The target was dephospho-CoA kinase from a Bacteroidales bacterium.

Target sequence: MTKILVTGLIASGKSEVCAYLAQLGYPVYDSDRAAKLLYETIPGLKARVEQAIGRPFSEISSIFSDSSAREALEAVVYPLVKADFKRFASDCGGGTVFFESAVAFGKPQFKDEFDKTVLVRAPYESRLGRNPKVLEREAAQKEMPLDEADYIIVNNAGLQELHDQVDRMIKTFEI

Starting minibinder sequence: MSERERRSERVIRLMKEYFDEILEDVEDEGGTIDEAEAKFLTFILLPGSHHFNLDTEAGVDAFEDYLDDLRR

Modelled complex:
């Protein structure tokens, strides 16, 4: 069983890489799968969330100014997602599975969960072409360090080249 | 009120507005508040869209622009 993290900044092309992997028949665990899990557990989960953040769920937006509450929330929810990902991977019968997330690489709950990490990057200029304020948005985001990725996919030459890079990654990883 | 407090209040307001939009969309499709809460939790915890530096005005501006793009 090989577990691979696919990560990258907003508009990097991460979701398109994962869509192509799914088209090729690779299982991908994404935010839609996580939302389904959380929905199925929400009656009991809601009480646990409220206890962790020390406030009613109706006030959950306030955790964005309270890092202690945000970390406590992560400590409740991320183990559930990790366990669901392990179950998802087990159900796939011993092949390769991908996890799509921009944040998992930096969270203690996902330490040592992945055998390999793929970083998807878009050139700075191609991200700027849609919004003149993209420069400030790029500066406001954090990205996985380049030297920590096992493979880097650069999204700079259109969809076919992006798919070709995914094909090369698959060959390089022997998956 | 300090600039930090003003930025924090702005972020909280933006997130409340976004939750209300999720809830409206879910209820329009026949779903419940539980589904909206699960989608909101997923949004705030898993997509990398939350890596904005909310301690700066530029970061909060970028976050608001991102939320606006999602509404399209």
């Amino acid at each position: 069983m090989t577990k691979i993290l696919v990560t990258g900044l907003i508009a990097s092309g991460k979701s398109e890489v994962c869509a192509y992997l799914a088209q090729l028949g690779y299982p991908v665990y994404d935010s839609d799968r996580a939302a389904k899990l959380l929905y199925e557990t929400i009656p009991g989960l809601k009480a646990r969330v409220e206890q962790a953040i020390g406030r009613p769920f109706s006030e959950i937006s306030s955790i964005f100014s309270d890092s202690s509450a945000r970390e406590a929330l992560e400590a409740v929810v991320y183990p559930l997602v990790k366990a669901d990902f392990k179950r998802f991977a087990s159900d796939c019968g011993g092949g390769t599975v991908f996890f799509e997330s921009a944040v998992a690489f930096g969270k203690p709950q996902f330490k040592d969960e992945f055998d390999k990490t793929v970083l998807v990057r878009a050139p700075y200029e191609s991200r700027l072409g849609r919004n003149p304020k993209v420069l400030e948005r790029e500066a406001a985001q954090k990205e996985m360090p380049l030297d920590e990725a096992d493979y880097i996919i650069v999204n700079n030459a259109g969809l076919q080249e992006l798919h070709d890079q995914v094909d090369r990654m698959i060959k390089t990883f022997e998956i | 009120m300090s600039e930090r407090e003003r930025r924090s209040e702005r972020v909280i307001r933006l997130m409340k507005e976004y939750f209300d939009e999720i809830l409206e969309d879910v209820e329009d499709e026949g779903g419940t508040i539980d589904e909206a809460e699960a989608k909101f939790l997923t949004f705030i915890l898993l997509p990398g869209s939350h890596h904005f530096n909310l301690d700066t005005e530029a970061g909060v501006d970028a976050f608001e622009d991102y939320l606006d793009d999602l509404r399209r």

All structures and all effects on binding described here were computed, and none was measured.

The first step, M15A, was in short likely to improve binding. Met15, in the binder's first helix, had lain against the target's Ser61 and Phe64, whereas alanine touched only Phe64. Meanwhile, the binder's Phe43 and Phe63 came into contact with Phe64, and its Ile44 reached the target's Ile63. The smaller side chain may have let these hydrophobic groups settle around the target's aromatic ring. This design became the running best.

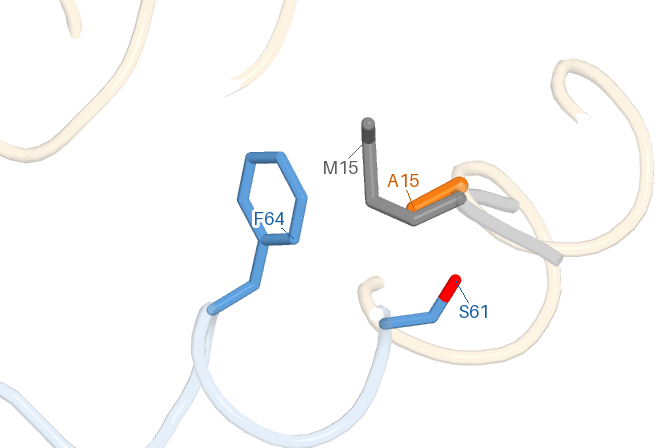
M15A beside the target's Ser61 and Phe64, with the old side chain in gray, the new one in orange and target residues in blue. The close-ups each come from a single predicted structure, whose polar contacts are dashed; the text goes by what most predictions agree on, which may be fewer bonds.

The swap V11Y lowered predicted affinity sharply and was discarded. Both valine and tyrosine at this first-helix position rested against the target's Phe64, so the contacts did not explain the loss. One possibility is that a large ring with a polar hydroxyl fitted poorly in a space suited to a compact aliphatic group.

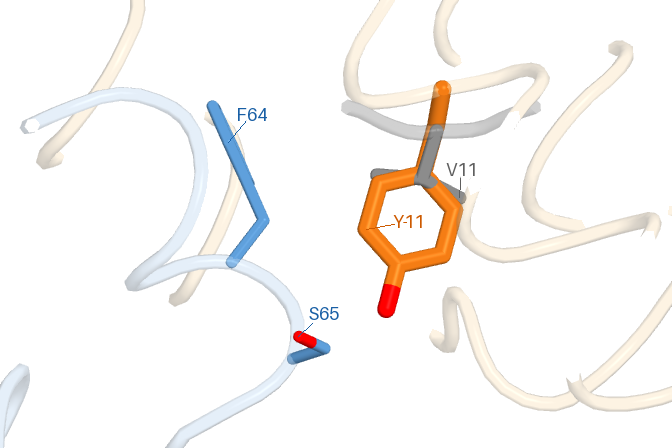
V11Y with the target's Phe64 and Ser65.

With A15V and F43V together, modelled binding came out far weaker than for the running best. The binder's Val15 touched the target's Ser61 as well as Phe64, much as methionine had. In the second helix, Val43 made no steady contact where phenylalanine had met Phe64, and the neighboring Ile44 lost the target's Ile60, Ile63 and Phe64. Crowding at position 15 or the missing ring at 43 could have been responsible, and neither swap was kept.

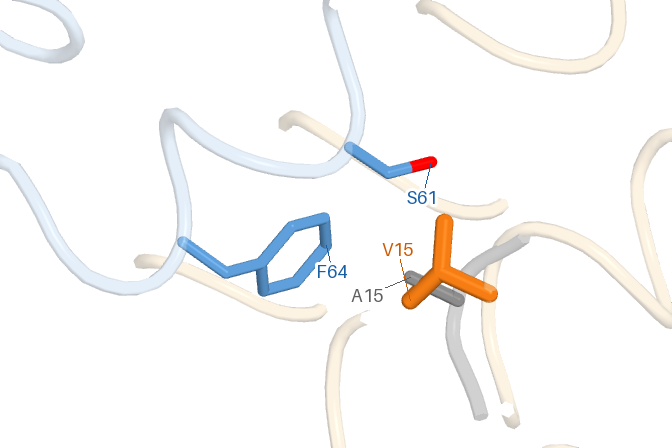
A15V with the target's Ser61 and Phe64.

For L45Q with A62D, the predicted effect on binding was strongly unfavorable. Leu45, in the binder's second helix, had nestled among the target's Leu73, Glu74, Val77 and Tyr78, with a backbone hydrogen bond to Tyr78. Glutamine only grazed Ala35, Val77, Tyr78 and Val103. In the binder's third helix, Asp62 added a salt bridge to the target's Arg137 and a hydrogen bond to Tyr124. These gains may have been outweighed by placing a polar amide in a largely hydrophobic site, though the swaps were not separated. Both were dropped.

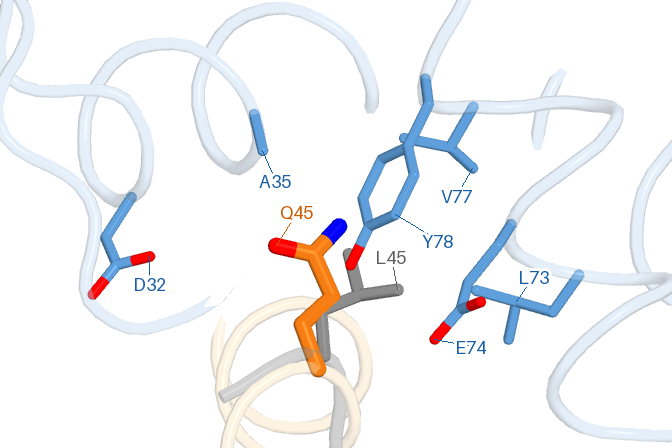
L45Q with the target's Asp32, Ala35, Leu73, Glu74, Val77 and Tyr78.

L54V, in brief, probably weakened binding and was not retained. From the loop after the binder's second helix, Leu54 had reached the target's Phe64, which the shorter valine only brushed. The binder's Phe43 also lost that ring. Hydrophobic character alone seemed insufficient here without the length to span the gap.

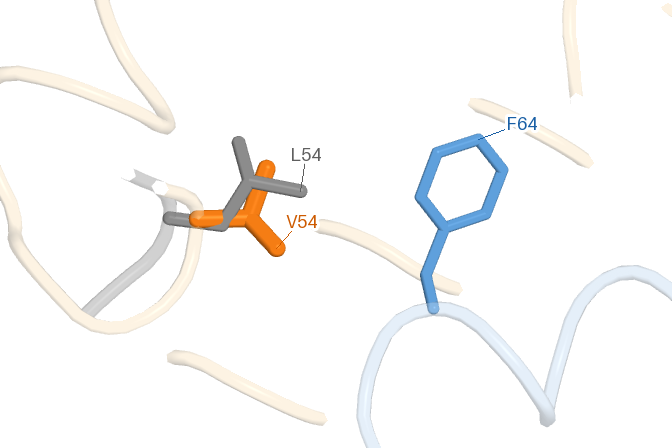
L54V with the target's Phe64.

E37K reduced predicted affinity greatly and was set aside. Glu37, in the binder's second helix, had formed a salt bridge with the target's Lys46, hydrogen-bonded to Tyr39 and lain against Tyr39 and Phe57. With lysine, the binder could not be placed reliably on the target, so no new contacts could be assigned. The swap removed the acidic partner of Lys46, but whether that caused so large a loss was uncertain.

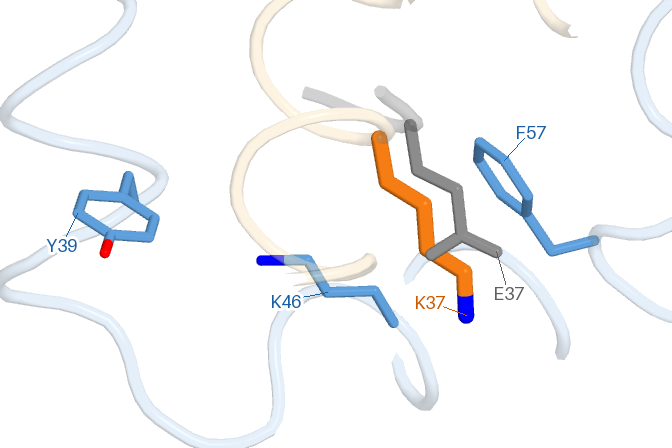
E37K with the target's Tyr39, Lys46 and Phe57.

With L54Y and F63S, binding was computed to be weaker than for the running best, which therefore stood. The binder's Tyr54 kept the contact that leucine had made with the target's Phe64 and added Ser65. In the third helix, however, Ser63 had no stable partner, whereas phenylalanine had touched Phe64. The binder's Phe43 lost Phe64 too. A thinner hydrophobic cover over that ring was a plausible cause, although neither swap could be blamed individually.

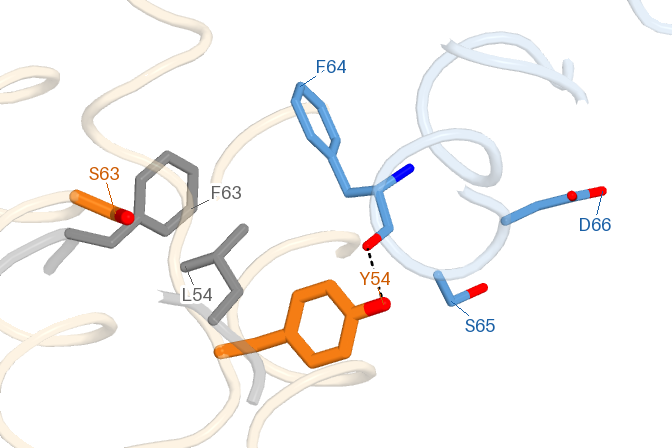
L54Y and F63S with the target's Phe64, Ser65 and Asp66.

The predicted verdict on E37R was neutral, and the running best kept its glutamate. Arginine gave up the salt bridge and hydrogen bond and brought a positive charge close to the target's Lys46, yet it lay along both Lys46 and Phe57. Its long chain and flat guanidinium group may have supplied enough surface contact to compensate. Charge reversal alone therefore could not account for the result with lysine, and the contacts left that difference unresolved.

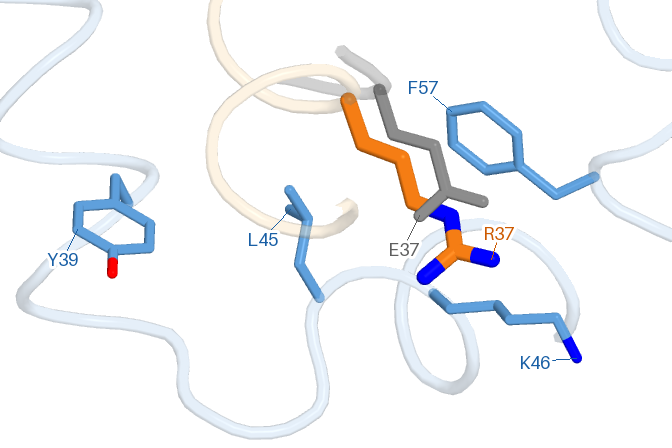
E37R with the target's Tyr39, Leu45, Lys46 and Phe57.

The likely result of K16L with I44L was poorer binding, and the pair was rejected. In the binder's first helix, Leu16 made fuller contact with the target's Ser61 than lysine had. In the second, Leu44 met the same target residues as isoleucine, namely Ile60, Ile63 and Phe64. The binder's Phe43 lost Phe64, but new contacts appeared elsewhere, including a hydrogen bond from its Asp69 to the target's Asn131. These changes offered no clear explanation for the decline.

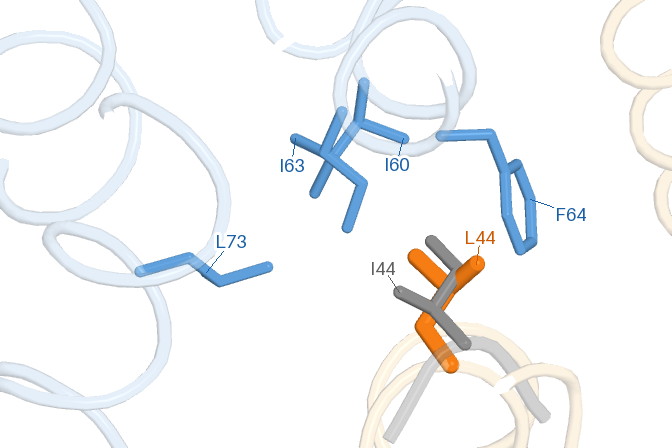
I44L with the target's Ile60, Ile63, Phe64 and Leu73.

Together, D34I and E37I lowered the expected affinity and were not carried forward. Asp34, in the binder's second helix, had only skimmed the target's Tyr39, while Ile34 rested against Tyr39 and the target's Leu45. The binder's Ile37 touched that same leucine, Lys46 and Phe57, but could form neither of glutamate's polar bonds. The added hydrophobic contact apparently did not make up for what was lost, which also included the hold of the binder's Ile44 on the target's Ile60 and Ile63.

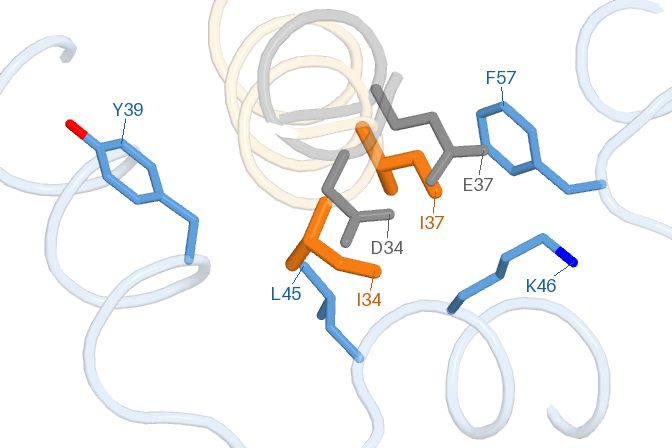
D34I and E37I with the target's Tyr39, Leu45, Lys46 and Phe57.

With E37A, predicted binding fell below that of the running best, so glutamate again stayed. Alanine retained only the contact with the target's Phe57, giving up Tyr39 and Lys46. A methyl group could offer neither the polar bonds of glutamate nor the extended surface of arginine, which may be why it matched neither.

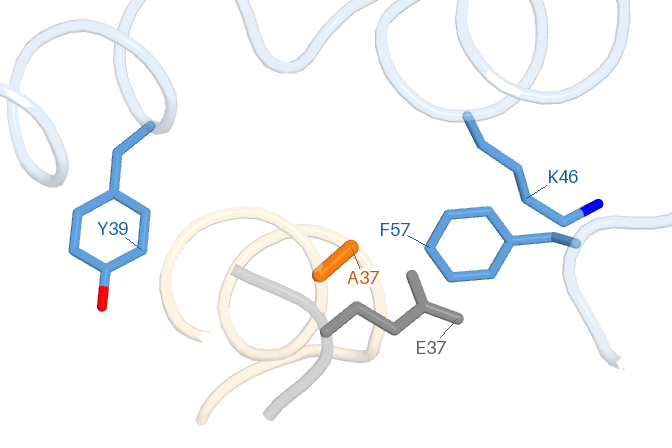
E37A with the target's Tyr39, Lys46 and Phe57.

The computed effect of L45P was highly unfavorable, and it was discarded. Proline still touched the target's Tyr78 but lost leucine's backbone hydrogen bond to it, along with the contacts to Leu73, Glu74 and Val77. The binder's Leu41 also left Leu73, and new hydrogen bonds from its His50 did not compensate. Proline is short and tends to distort helices. Taken with the glutamine variant, this suggested a need for a sizable hydrophobic side chain on a regular helical backbone.

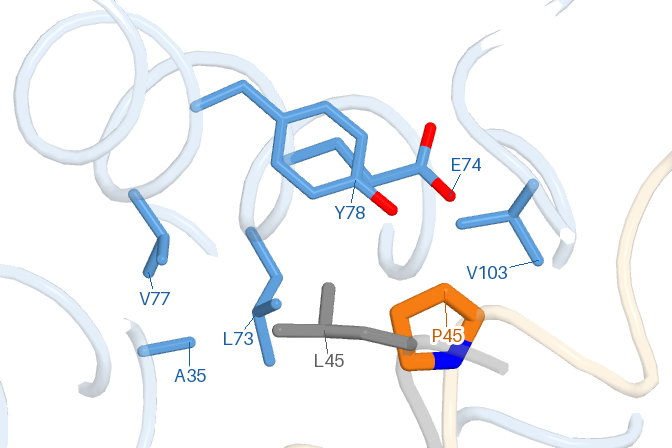
L45P with the target's Ala35, Leu73, Glu74, Val77, Tyr78 and Val103.

E35Q with K39R was, in short, likely to give better binding. In the binder's second helix, Glu35 had made only glancing contact with the target's Lys36 and Glu40, and glutamine settled against Glu40. The binder's Arg39 touched Lys36 more lightly than lysine had. Removing a negative charge beside Glu40 may have relieved repulsion, but the swaps were not tested apart. The binder also shifted on the target: its Leu45 now met Ile60, Ile63 and Phe64, while its Ile44 lost Ile60 and Ile63 and its Phe43 lost Phe64. Both swaps joined M15A in the running best.

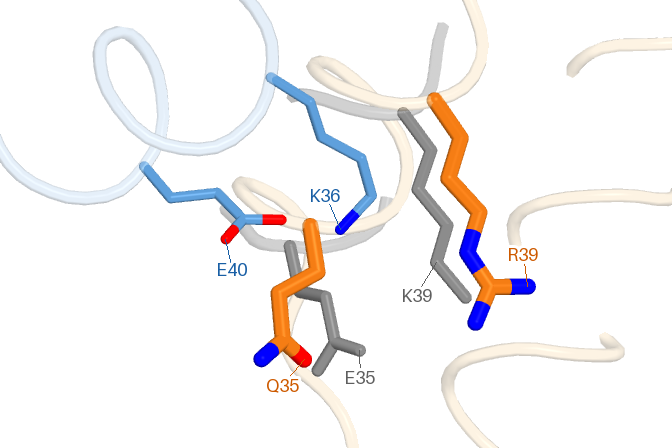
E35Q and K39R with the target's Lys36 and Glu40.

The pair F52L and A58V cut predicted affinity severely and was dropped. Phe52, in the loop after the binder's second helix, had lain against the target's Gln141, whereas leucine only grazed Ala140 and Gln141. Position 58, in the third helix, stayed marginal, skimming the target's Glu136 and Ala140 as alanine and Glu136 and Ala139 as valine. The binder's Gln35 also lost Glu40, and its Leu45 lost Ile60 and Ile63. The broad ring may have helped to anchor the loop, although its role was not isolated.

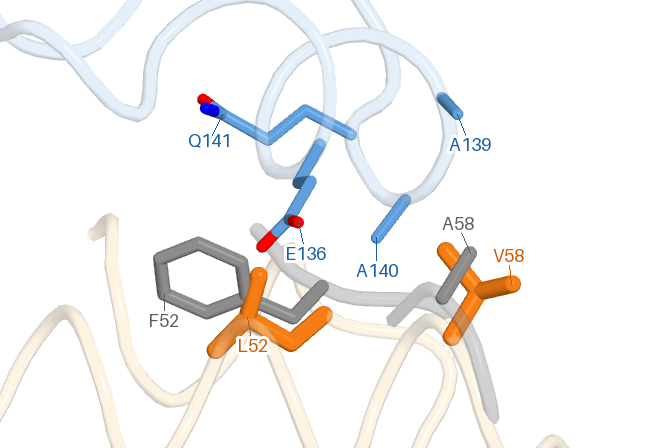
F52L and A58V with the target's Glu136, Ala139, Ala140 and Gln141.

With D34E, modelled binding came out stronger than for the running best. The binder's Asp34 had scarcely reached the target's Tyr39 and Glu40, while glutamate, one methylene longer, lay against Tyr39. Elsewhere, the binder's Lys16 gained a backbone hydrogen bond to the target's Ser61, and its Phe19 met Phe57. Extra reach with the charge preserved seemed to suit this position, and the swap was added to the running best.

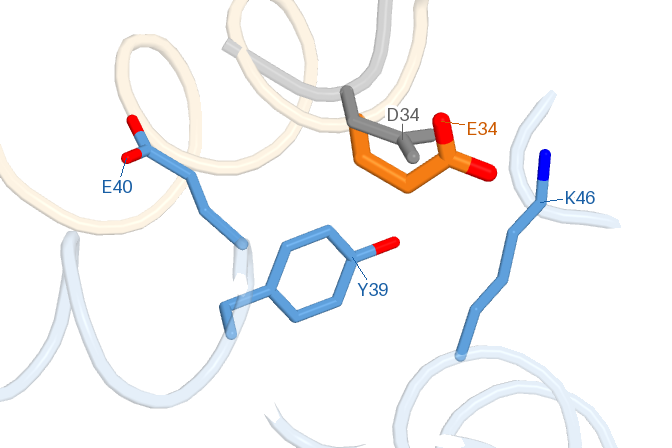
D34E with the target's Tyr39, Glu40 and Lys46.

For I12T, the predicted change in binding was unfavorable, and isoleucine was retained. Ile12, in the binder's first helix, had covered the target's Ser61 and Ser62, but threonine made only faint contact with Ser61. The binder's Phe19 also lost Phe57. Although the serines are polar, a larger side chain that covered them evidently served better than a smaller one bearing a hydroxyl.

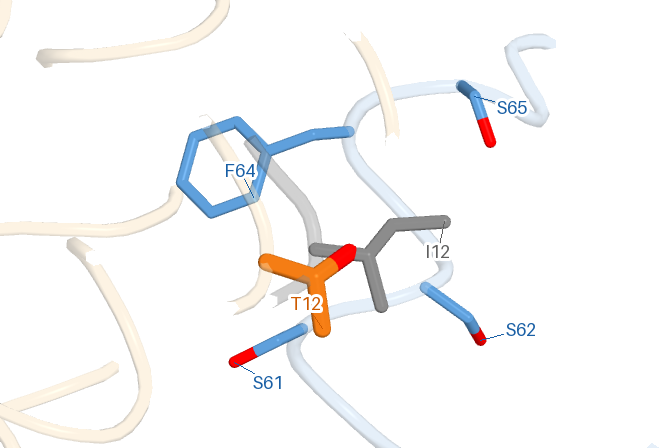
I12T with the target's Ser61, Ser62, Phe64 and Ser65.

S49G probably made binding worse and was not adopted. Ser49, late in the binder's second helix, had touched the target's Phe64 and Arg70, and glycine held no lasting contact. The binder's Leu45 lost Ile60, Ile63 and Phe64, with its Ile44 and Phe43 taking over part of that patch. Both the missing side chain and glycine's flexibility may have loosened this end of the helix.

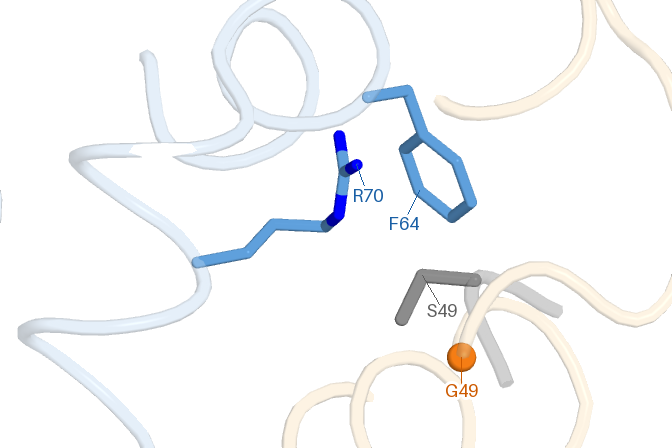
S49G with the target's Phe64 and Arg70.

T42V lowered the computed affinity and was rejected. Thr42, in the binder's second helix, had rested against the target's Ala35 and Lys36, and valine kept both and added Asp32. The binder's Leu45 gave way to its Ile44 on the target's Ile60, Ile63 and Phe64. Replacing a hydroxyl with a methyl group may have been unsuitable between charged residues, though no hydrogen bond from threonine was seen.

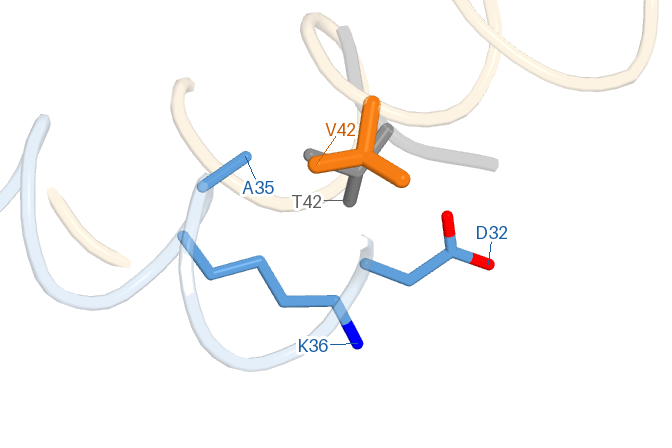
T42V with the target's Asp32, Ala35 and Lys36.

The best design overall carried M15A, D34E, E35Q and K39R. It was predicted to bind far better than the starting design, with a confidently modelled interface.

Final sequence: MSERERRSERVIRLAKEYFDEILEDVEDEGGTIEQAEARFLTFILLPGSHHFNLDTEAGVDAFEDYLDDLRR

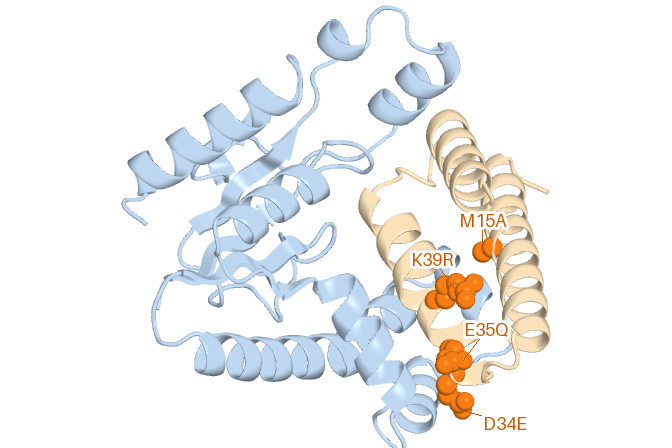
The whole final complex, with the target in pale blue, the binder in pale orange and the side chains that differ from the start as orange spheres.

Above all, the predictions favored a closely fitted, mostly hydrophobic cover over the target's Phe57, Ile60, Ile63 and Phe64. In the final design, the binder's Val11, Ala15, Leu45, Ser49, Leu54 and Phe63 surrounded Phe64, while its Phe19, Phe40 and Leu41 met Ile60. Size mattered in both directions: binder positions 11 and 15 favored compact side chains, 45 and 54 the reach of leucine, and 12 the bulk of isoleucine over the target's serines.

Near the target's Lys36, Tyr39, Glu40 and Lys46, the predictions favored polar binder residues: glutamate at 34, glutamine at 35 together with arginine at 39, and threonine at 42. Position 37 was best served by glutamate paired with Lys46, with arginine about equal. The binder's Phe52 held a further patch at the target's Ile10 and Gln141, supported by backbone hydrogen bonds from its His51 and Asn53 to Lys142 and Ala140.

The predictions argued against tyrosine at binder position 11, threonine at 12, lysine or alanine at 37, valine at 42 or 54, proline at 45 and glycine at 49. Glutamine at 45 and the loss of the rings at 43, 52 or 63 were also disfavored, though each was seen only alongside another swap.